User: The target is a bacterial methyltransferase type 11 domain-containing protein.

Target sequence: MNINIHDVYKIFQNFFRKKRMREFQFFFQIKENTKIIDIGGTPTNWEYIGTIPDLLLVNVFFPKVKNQNCKYLVADGRNLPFKNQAFDIAYSNSVIEHLQNIENQIKFCEEVQRVGKNYYVQTPNKFFFIEPHYITPFIHFFPKFEQKKLLRYFSIWGLITKPSKESIKKIVNEIKLLGPKEMRELFPDSKIIFERFLFMAKSIIVVKRV

Starting minibinder: MVILEFEDFESFLEFVDDYDGELDLKNYAFILVIFYDPDYDKDELISLLKKLGIKDPEIISDPSDKKLVRVYPKKKKK

Predicted structure:
């Protein structure tokens, strides 16, 4: 049996997710009554937290499997049905880069900052040498036209999942990676924290604690 | 246009109860509620929508799919 690089990468990502959630819990002093909205999140992410908060997961699709430790809402993260500061913390992990264009990213960031008294938003760093969606170094530094040509046969994701041309067009057009400058502009009152791998900034976290 | 979706009327009631006082629906052109429960209490829904600030809701049921109930806040013509 050959070792699937996709499975090795999942173990690697789970390590960082576990570390992130432990740091998040400690940083905000999460309690059972802490009201958190996780925009675009999954229940799996919250399995690493020691204290289960008052958690709402928001997605554009119904969950296939419900976790009794959280509440669910099907809604658009760019226009949420909540008053200003309805939540103690607005949380998002790896969502903002999937919004296709800057206009959608701005709307998302405005809603995060509007509904949360505080926030914690993570996104892959566009300057990191590995593109995490394709599990492939350097490919994200090519123009999107070239990425569409390369993905099927010159990316780990392409070799494993064997996507159609239509699927490739969809994901390439969907992803708009961000760097620290863009994240500062979208979250001007934030503190920026980097998740590091081999001393390189793998991910950007923008955080507000008041 | 912004859409809220629920699996059944019970889920909608739980949502409204869980976030009582925290909801803001004024930015919605309409609210869409999808129910699995065809026996939902329409008067209860209308009463709840009024409490949420939706004074004159337009409620549309799809006769071909009893699981779908659509709610639109009626815009008053100026």
């Amino acid at each position: 049996m050959n070792i699937n690089i996709h499975d090795v990468y999942k173990i690697f990502q789970n390590f960082f997710r576990k570390k992130r959630m432990r740091e998040f819990q400690f940083f905000f002093q999460i309690k059972e009554n802490t009201k958190i909205i996780d925009i675009g999140g999954t229940p799996t992410n919250w399995e690493y937290i020691g204290t289960i908060p008052d958690l709402l997961l928001v997605n554009v699709f119904f969950p296939k499997v419900k976790n009794q430790n959280c509440k669910y809402l099907v809604a658009d993260g760019r226009n949420l049905p909540f008053k200003n500061q309805a939540f103690d913390i607005a949380y998002s992990n790896s969502v903002i880069e999937h919004l296709q264009n800057i206009e959608n990213q701005i709307k998302f960031c405005e809603e995060v900052q509007r509904v949360g008294k505080n926030y914690y938003v993570q996104t892959p760093n566009k300057f990191f040498f590995i593109e995490p969606h394709y599990i492939t170094p350097f490919i994200h530094f090519f123009p999107k036209f070239e990425q569409k040509k390369l993905l099927r046969y010159f990316s780990i994701w392409g070799l494993i999942t064997k996507p159609s041309k239509e699927s490739i067009k969809k994901i390439v057009n969907e992803i708009k990676l961000l760097g620290p400058k863009e994240m500062r502009e979208l979250f001007p009152d934030s503190k920026i924290i980097f998740e590091r791998f081999l001393f390189m900034a793998k991910s950007i976290i923008v955080v507000k604690r008041v | 246009m912004v859409i809220l979706e629920f699996e059944d009327f019970e889920s909608f009631l739980e949502f409204v109860d869980d976030y009582d006082g925290e909801l803001d629906l004024k930015n919605y052109a309409f609210i869409l509620v999808i129910f699995y429960d065809p026996d939902y209490d329409k008067d209860e829904l209308i009463s709840l929508l009024k409490k949420l600030g939706i004074k004159d809701p337009e409620i549309i049921s799809d006769p071909s799919d009893k699981k779908l109930v659509r709610v639109y806040p009626k815009k008053k013509k100026k």

All structures and binding effects here are computed estimates, which only experiments could confirm.

What does L23M do to the binder?

Reply: It makes the binder far less likely to bind, by the model. L23 sits in a loop and rests against the target's F82, while with M23 the model cannot place the binder reliably. Methionine is also hydrophobic, but it is unbranched and more flexible, so it may support the loop less well.

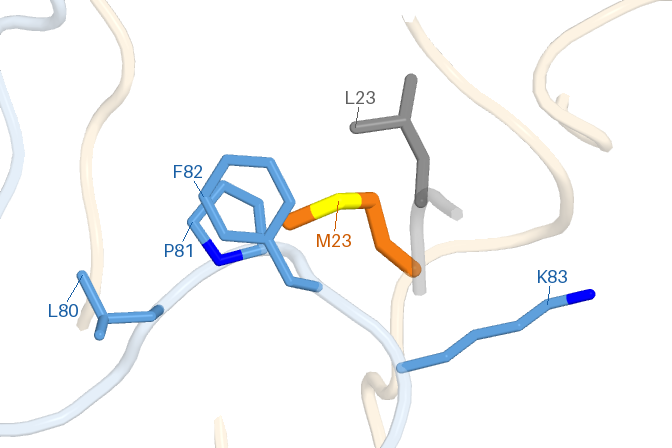
L23M overlaid on the earlier pose near target L80, P81, F82 and K83, with the old side chain gray, the new one orange and target residues blue. Throughout, dashed lines are the polar contacts of just the one model drawn; a bond that most other predictions lack is treated as absent in the text.

User: What about L25M, in the same loop?

Reply: That swap is predicted to be severely damaging. L25 lies against the target's P81, and the methionine variant has no dependable binding position. Leucine's compact, forked end may suit the proline ring better than a long, mobile chain does.

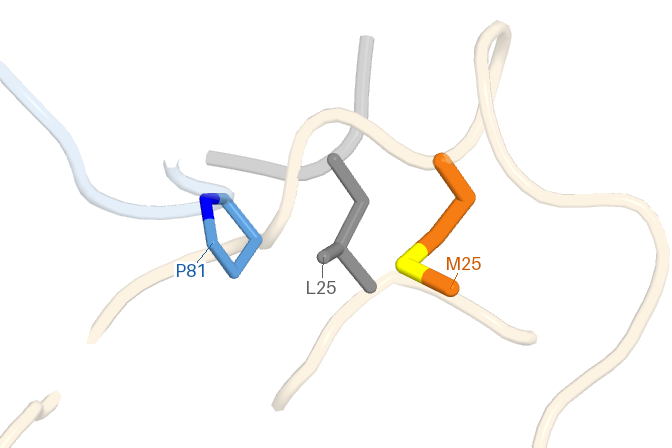
L25M beside the target's P81.

User: How does L23Y+D24V fare?

Reply: It underperforms badly in silico. Besides L23's contact with target F82, the pair disturbs D24, which touches the target's F82 and K83 and makes a backbone-to-backbone hydrogen bond with its P81. No convincing complex emerges. Tyrosine's bulk or valine's backbone preferences could distort the loop, but this variant cannot separate the two.

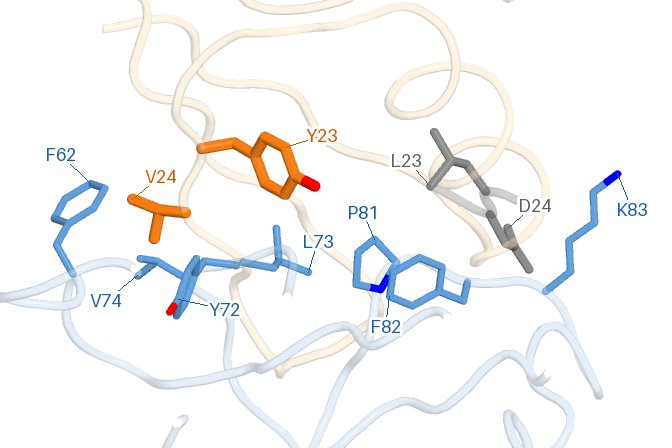
L23Y+D24V overlaid on the earlier pose, with target residues including P81, F82 and K83.

User: And F6A+N27Q?

Reply: This variant is inferior by the score. F6, on the binder's first strand, leans on the target's L73, whereas A6 makes no lasting contact. Loop position 27 makes none with either side chain.

The binder also shifts. Its V2 picks up target P81, and its I3 touches target V74 and bonds to that backbone. Meanwhile binder L4, E5 and E7 lose their packing with target P81, V74 and F62, respectively. Removing the ring plausibly lets the strand slide, though N27Q may contribute.

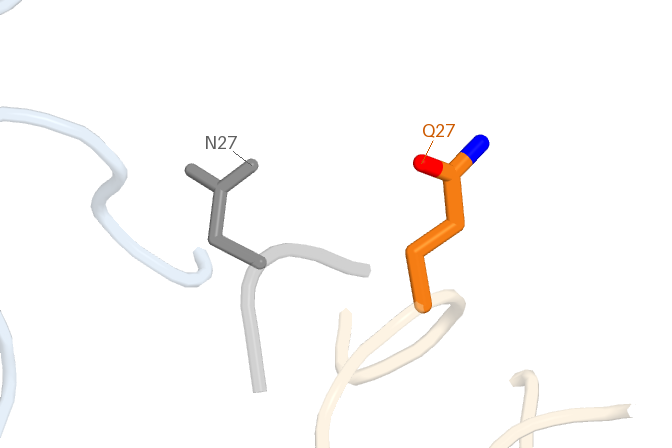
N27Q with the old binder overlaid on the new pose and no target residue near enough to draw.

User: What happens with E5Q?

Reply: It is predicted to be tolerated, with essentially no change, so the starting design remains the current lead. Like E5, this strand's Q5 lies against the target's F62 and V74, and it adds a backbone hydrogen bond with V74. Elsewhere the binder's first helix gains hydrogen bonds to target K35 and K83 but loses packing on L56, K71 and L73, and binder D18 nears the like-charged target D54. The charge at position 5 seems dispensable, perhaps because both side chains offer the same carbon stem.

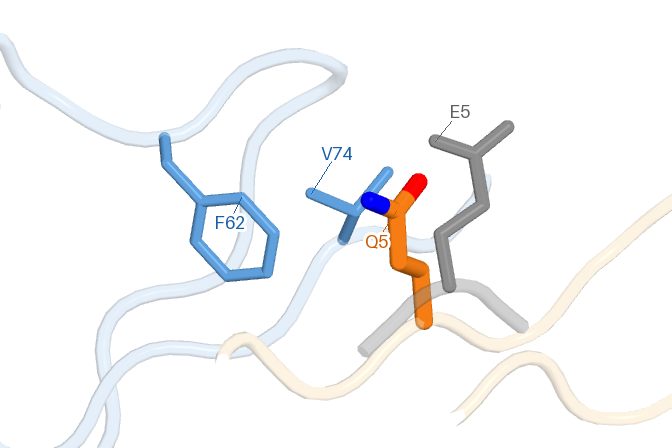
E5Q with the target's F62 and V74.

User: What comes of F6E+Y28F?

Reply: The result is far inferior by the score, and its placement is uncertain. F6E puts a charge where a ring met the target's hydrophobic L73. In the loop, Y28 touches target L80 and P81 and hydrogen-bonds to the backbone of target N79, and phenylalanine lacks its hydroxyl. Either change could be responsible.

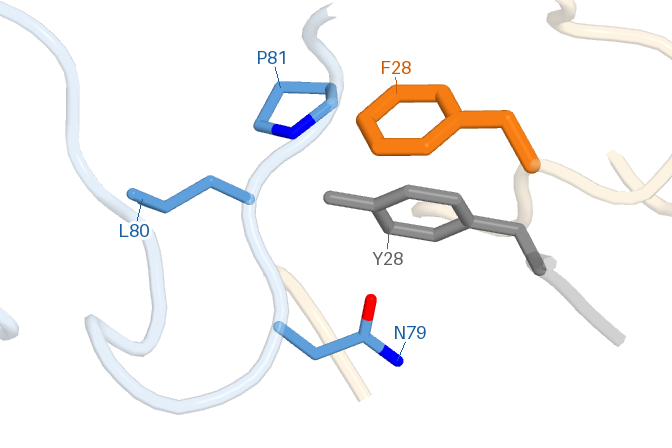
Y28F overlaid on the earlier pose near the target's N79, L80 and P81.

User: How does L23F compare with the current lead?

Reply: By the model, it is less likely to bind. Leucine's contact with target F82 gives way to a complex too uncertain to interpret. Two aromatic rings can pack well together, but this loop may lack room for another.

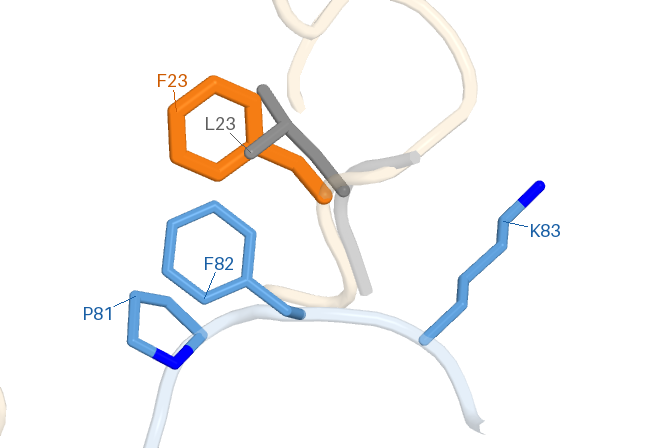
L23F near the target's P81, F82 and K83.

User: What does F6Y do?

Reply: It underperforms in silico. F6 sits against the target's L73, but Y6 only grazes its Y72. The binder moves much as it does with F6A+N27Q: V2 reaches target P81 and I3 bonds to the target's V74 backbone, while L4, E5 and E7 lose the same packing. Since only a hydroxyl is added, this spot appears to prefer a fully nonpolar ring.

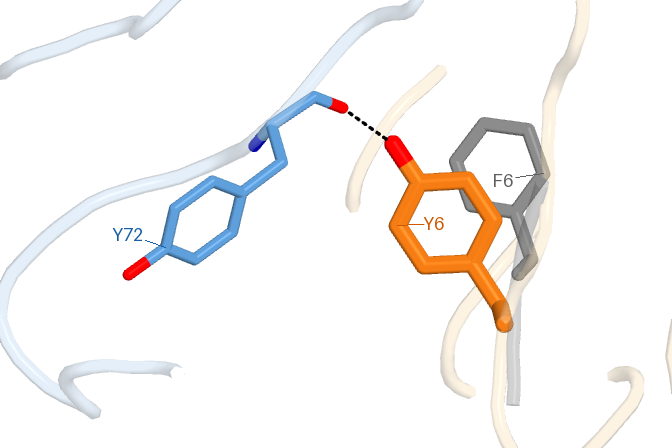
F6Y near the target's Y72, with the old binder overlaid on the new pose.

User: And Y19R, in the first helix?

Reply: The swap is predicted to be damaging. Y19 nestles among the target's L56, K71, F82 and F87, and with arginine the model finds no trustworthy arrangement. That patch is mostly hydrophobic and includes a lysine, so a flexible, positive side chain is probably a poor substitute for the ring.

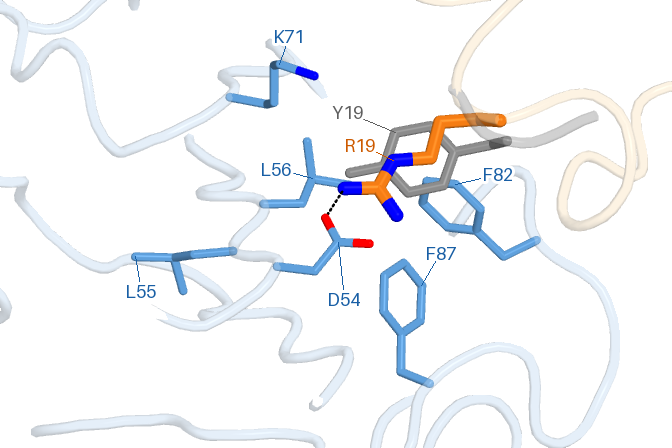
Y19R among target residues including L56, K71, F82 and F87.

User: What is the outcome for F6I+Y28E?

Reply: Binding becomes much less likely, by the model, and no clear pose remains. Isoleucine keeps position 6 hydrophobic but may not reach target L73 as the ring does. Glutamate replaces Y28's ring with a charge beside target L80 and P81, and cannot donate a hydrogen bond to N79's backbone. Their separate costs are unknown.

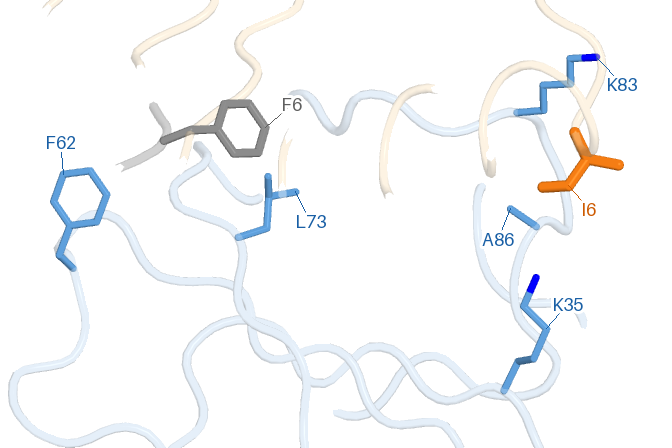
F6I overlaid on the earlier pose, with target residues including F62 and L73.

User: How about Y19K?

Reply: Lysine is inferior to tyrosine by the score. Y19's packing against target L56, K71, F82 and F87 is again replaced by an unresolved pose. Together with arginine, this suggests that a long, positive chain cannot cover the patch as a flat ring does.

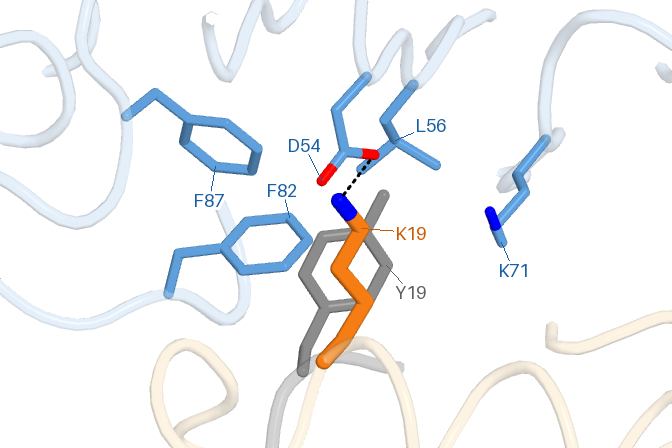
Y19K near the target's D54, L56, K71, F82 and F87.

User: What does L23I do?

Reply: It outperforms the starting design in silico and becomes the current lead. Where L23 rests on target F82, I23 only brushes P81, F82 and K83, and binder Y28 loses its contact with target P81. These contacts do not explain the gain. Isoleucine branches next to the backbone and may steady the loop in a way that methionine and the aromatic residues do not.

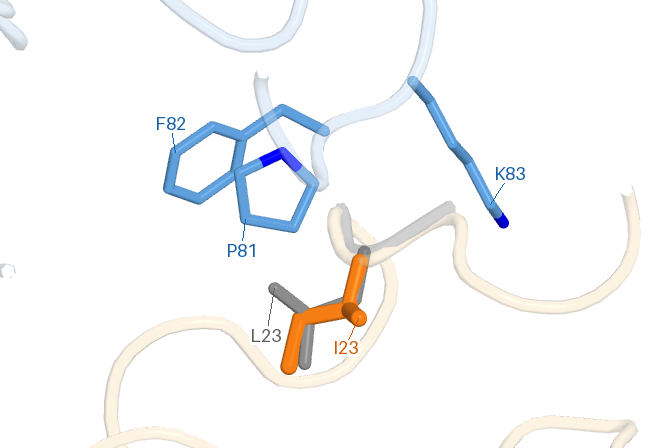
L23I beside the target's P81, F82 and K83.

User: What about adding E22L?

Reply: It is predicted to be advantageous, so the current lead now carries L23I+E22L. In this background E22, in the first helix, forms a salt bridge with target K35, touches A86 and shares a backbone hydrogen bond with K83. L22 keeps the last two and packs against K35 instead of pairing with its charge. An exposed salt bridge often earns little in water, so a nonpolar surface beside the target's alanine and lysine stem may be worth more.

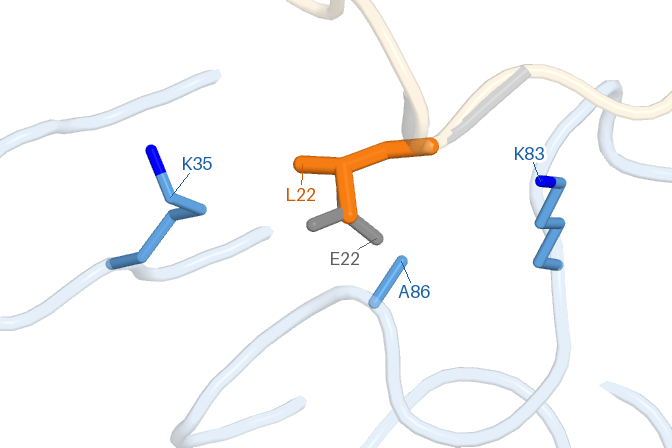
E22L with the target's K35, K83 and A86.

User: How does F6H+Y19L turn out?

Reply: It underperforms the current lead by a wide margin in silico, with no reliable docking position. Histidine puts a smaller, polar ring where F6 meets target L73. Leucine stays hydrophobic but offers less surface than Y19 to target L56, K71, F82 and F87. Both aromatic contacts change at once, so neither swap can be singled out.

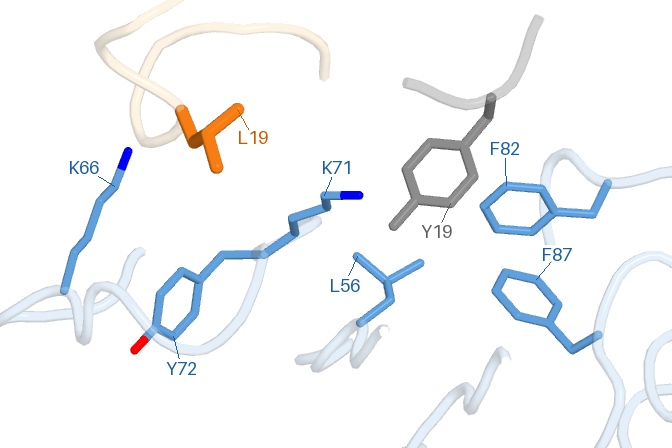
Y19L overlaid on the earlier pose, with target residues including L56, K71, F82 and F87.

User: And D24G?

Reply: The prediction is that it is highly damaging. D24 bonds to the backbone of target P81 and lies against F82 and K83, while the glycine variant has no settled pose. Glycine could still make that bond, so the likelier causes are the missing side chain and a looser loop.

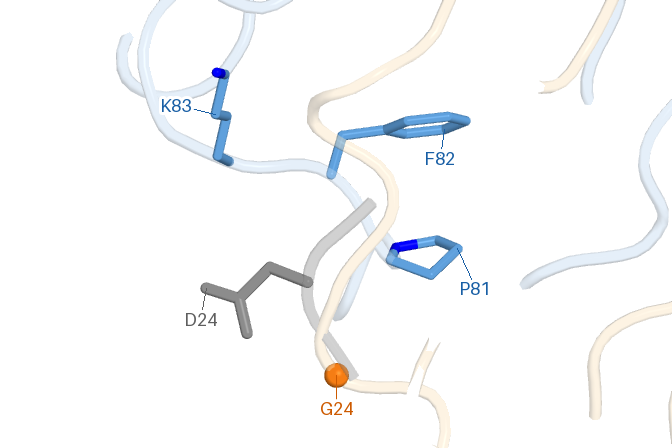
D24G near the target's P81, F82 and K83.

User: What does V2L+D24G give?

Reply: This pair is far inferior by the score, and the model cannot position it with confidence. V2, early in the first strand, touches target N79, and D24 lines the target's P81 to K83 stretch. D24G alone causes a large predicted loss, so this shows only that the larger leucine does not rescue it.

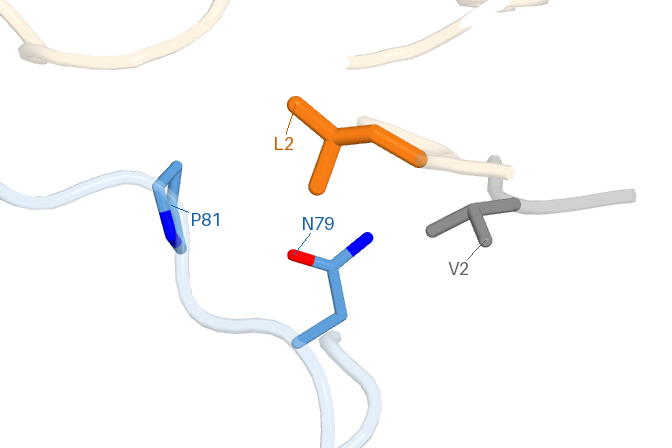
V2L overlaid on the earlier pose near the target's N79 and P81.

User: What happens with L22D?

Reply: The model makes it less likely to bind than the current lead. D22 trades leucine's packing on target K35 for a salt bridge, keeping the K83 backbone bond and the A86 contact. Binder L4 and Y19 also gain contacts with target A75 and K35, respectively, without making up the difference. Both acids trail leucine here, which supports a preference for nonpolar surface over charge pairing.

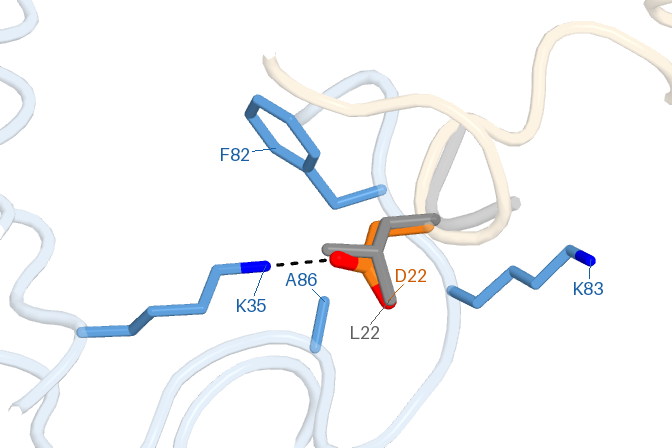
L22D with the target's K35, F82, K83 and A86.

User: How does G21P+N27R fare?

Reply: It is superior by the score and becomes the current lead. P21, in the first helix, keeps glycine's backbone hydrogen bond to target K83 and may stiffen the local chain. In the loop, N27 only skims target N79, whereas R27 lies against target R114. Arginines can stack despite their like charges, though this contact is not necessarily favorable.

Binder D18 also gains a salt bridge with target K71, and Y28 a hydrogen bond to target L80's backbone. Binder V2 moves from target N79 to P81, and L22 loses its packing on target K35. Neither swap can be credited alone.

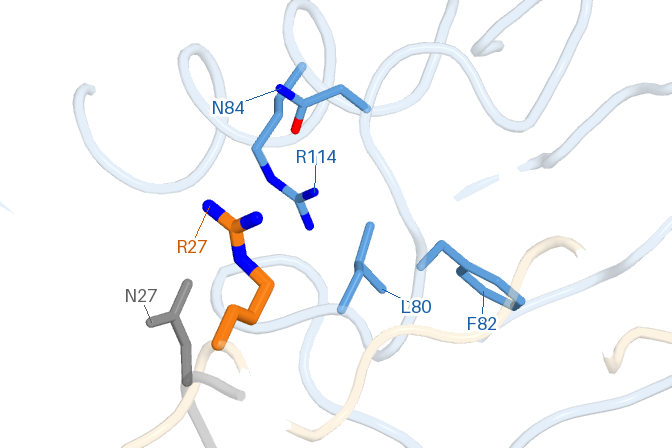
N27R near the target's L80, F82, N84 and R114, with the old binder overlaid on the new pose.

User: Which design is best overall, and what does this target want from a binder?

Reply: The best carries G21P+E22L+L23I+N27R. By the model, it is far more likely to bind than the starting design, and its interface is confidently predicted.

Final sequence: MVILEFEDFESFLEFVDDYDPLIDLKRYAFILVIFYDPDYDKDELISLLKKLGIKDPEIISDPSDKKLVRVYPKKKKK

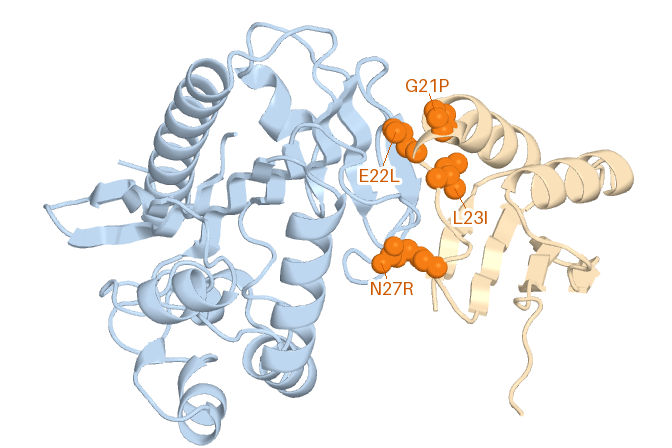
The final complex, with the target pale blue, the binder pale orange and side chains that differ from the start as orange spheres.

The predictions favor two aromatic anchors on the binder: phenylalanine at 6 against target L73, and tyrosine at 19 among target L56, K71, F82 and F87. Binder F15 also covers target L73 and F82, while the first strand runs along target F62 and V74, with glutamate or glutamine serving equally at 5.

Along the target's N79 to A86 stretch, the predictions favor backbone hydrogen bonds from binder positions 21, 22 and 24, with leucine at 22, isoleucine at 23, aspartate at 24 and leucine at 25. P21 and R27 are supported only as a pair, and Y28 seems worth keeping, although it is never changed alone.

They disfavor a hydroxyl on the ring at 6, a positive charge at 19, acids at 22, methionine or aromatic rings at 23, glycine at 24 and methionine at 25. Side-chain shape appears to matter greatly here, since even one hydrophobic residue replacing another can undo the predicted complex.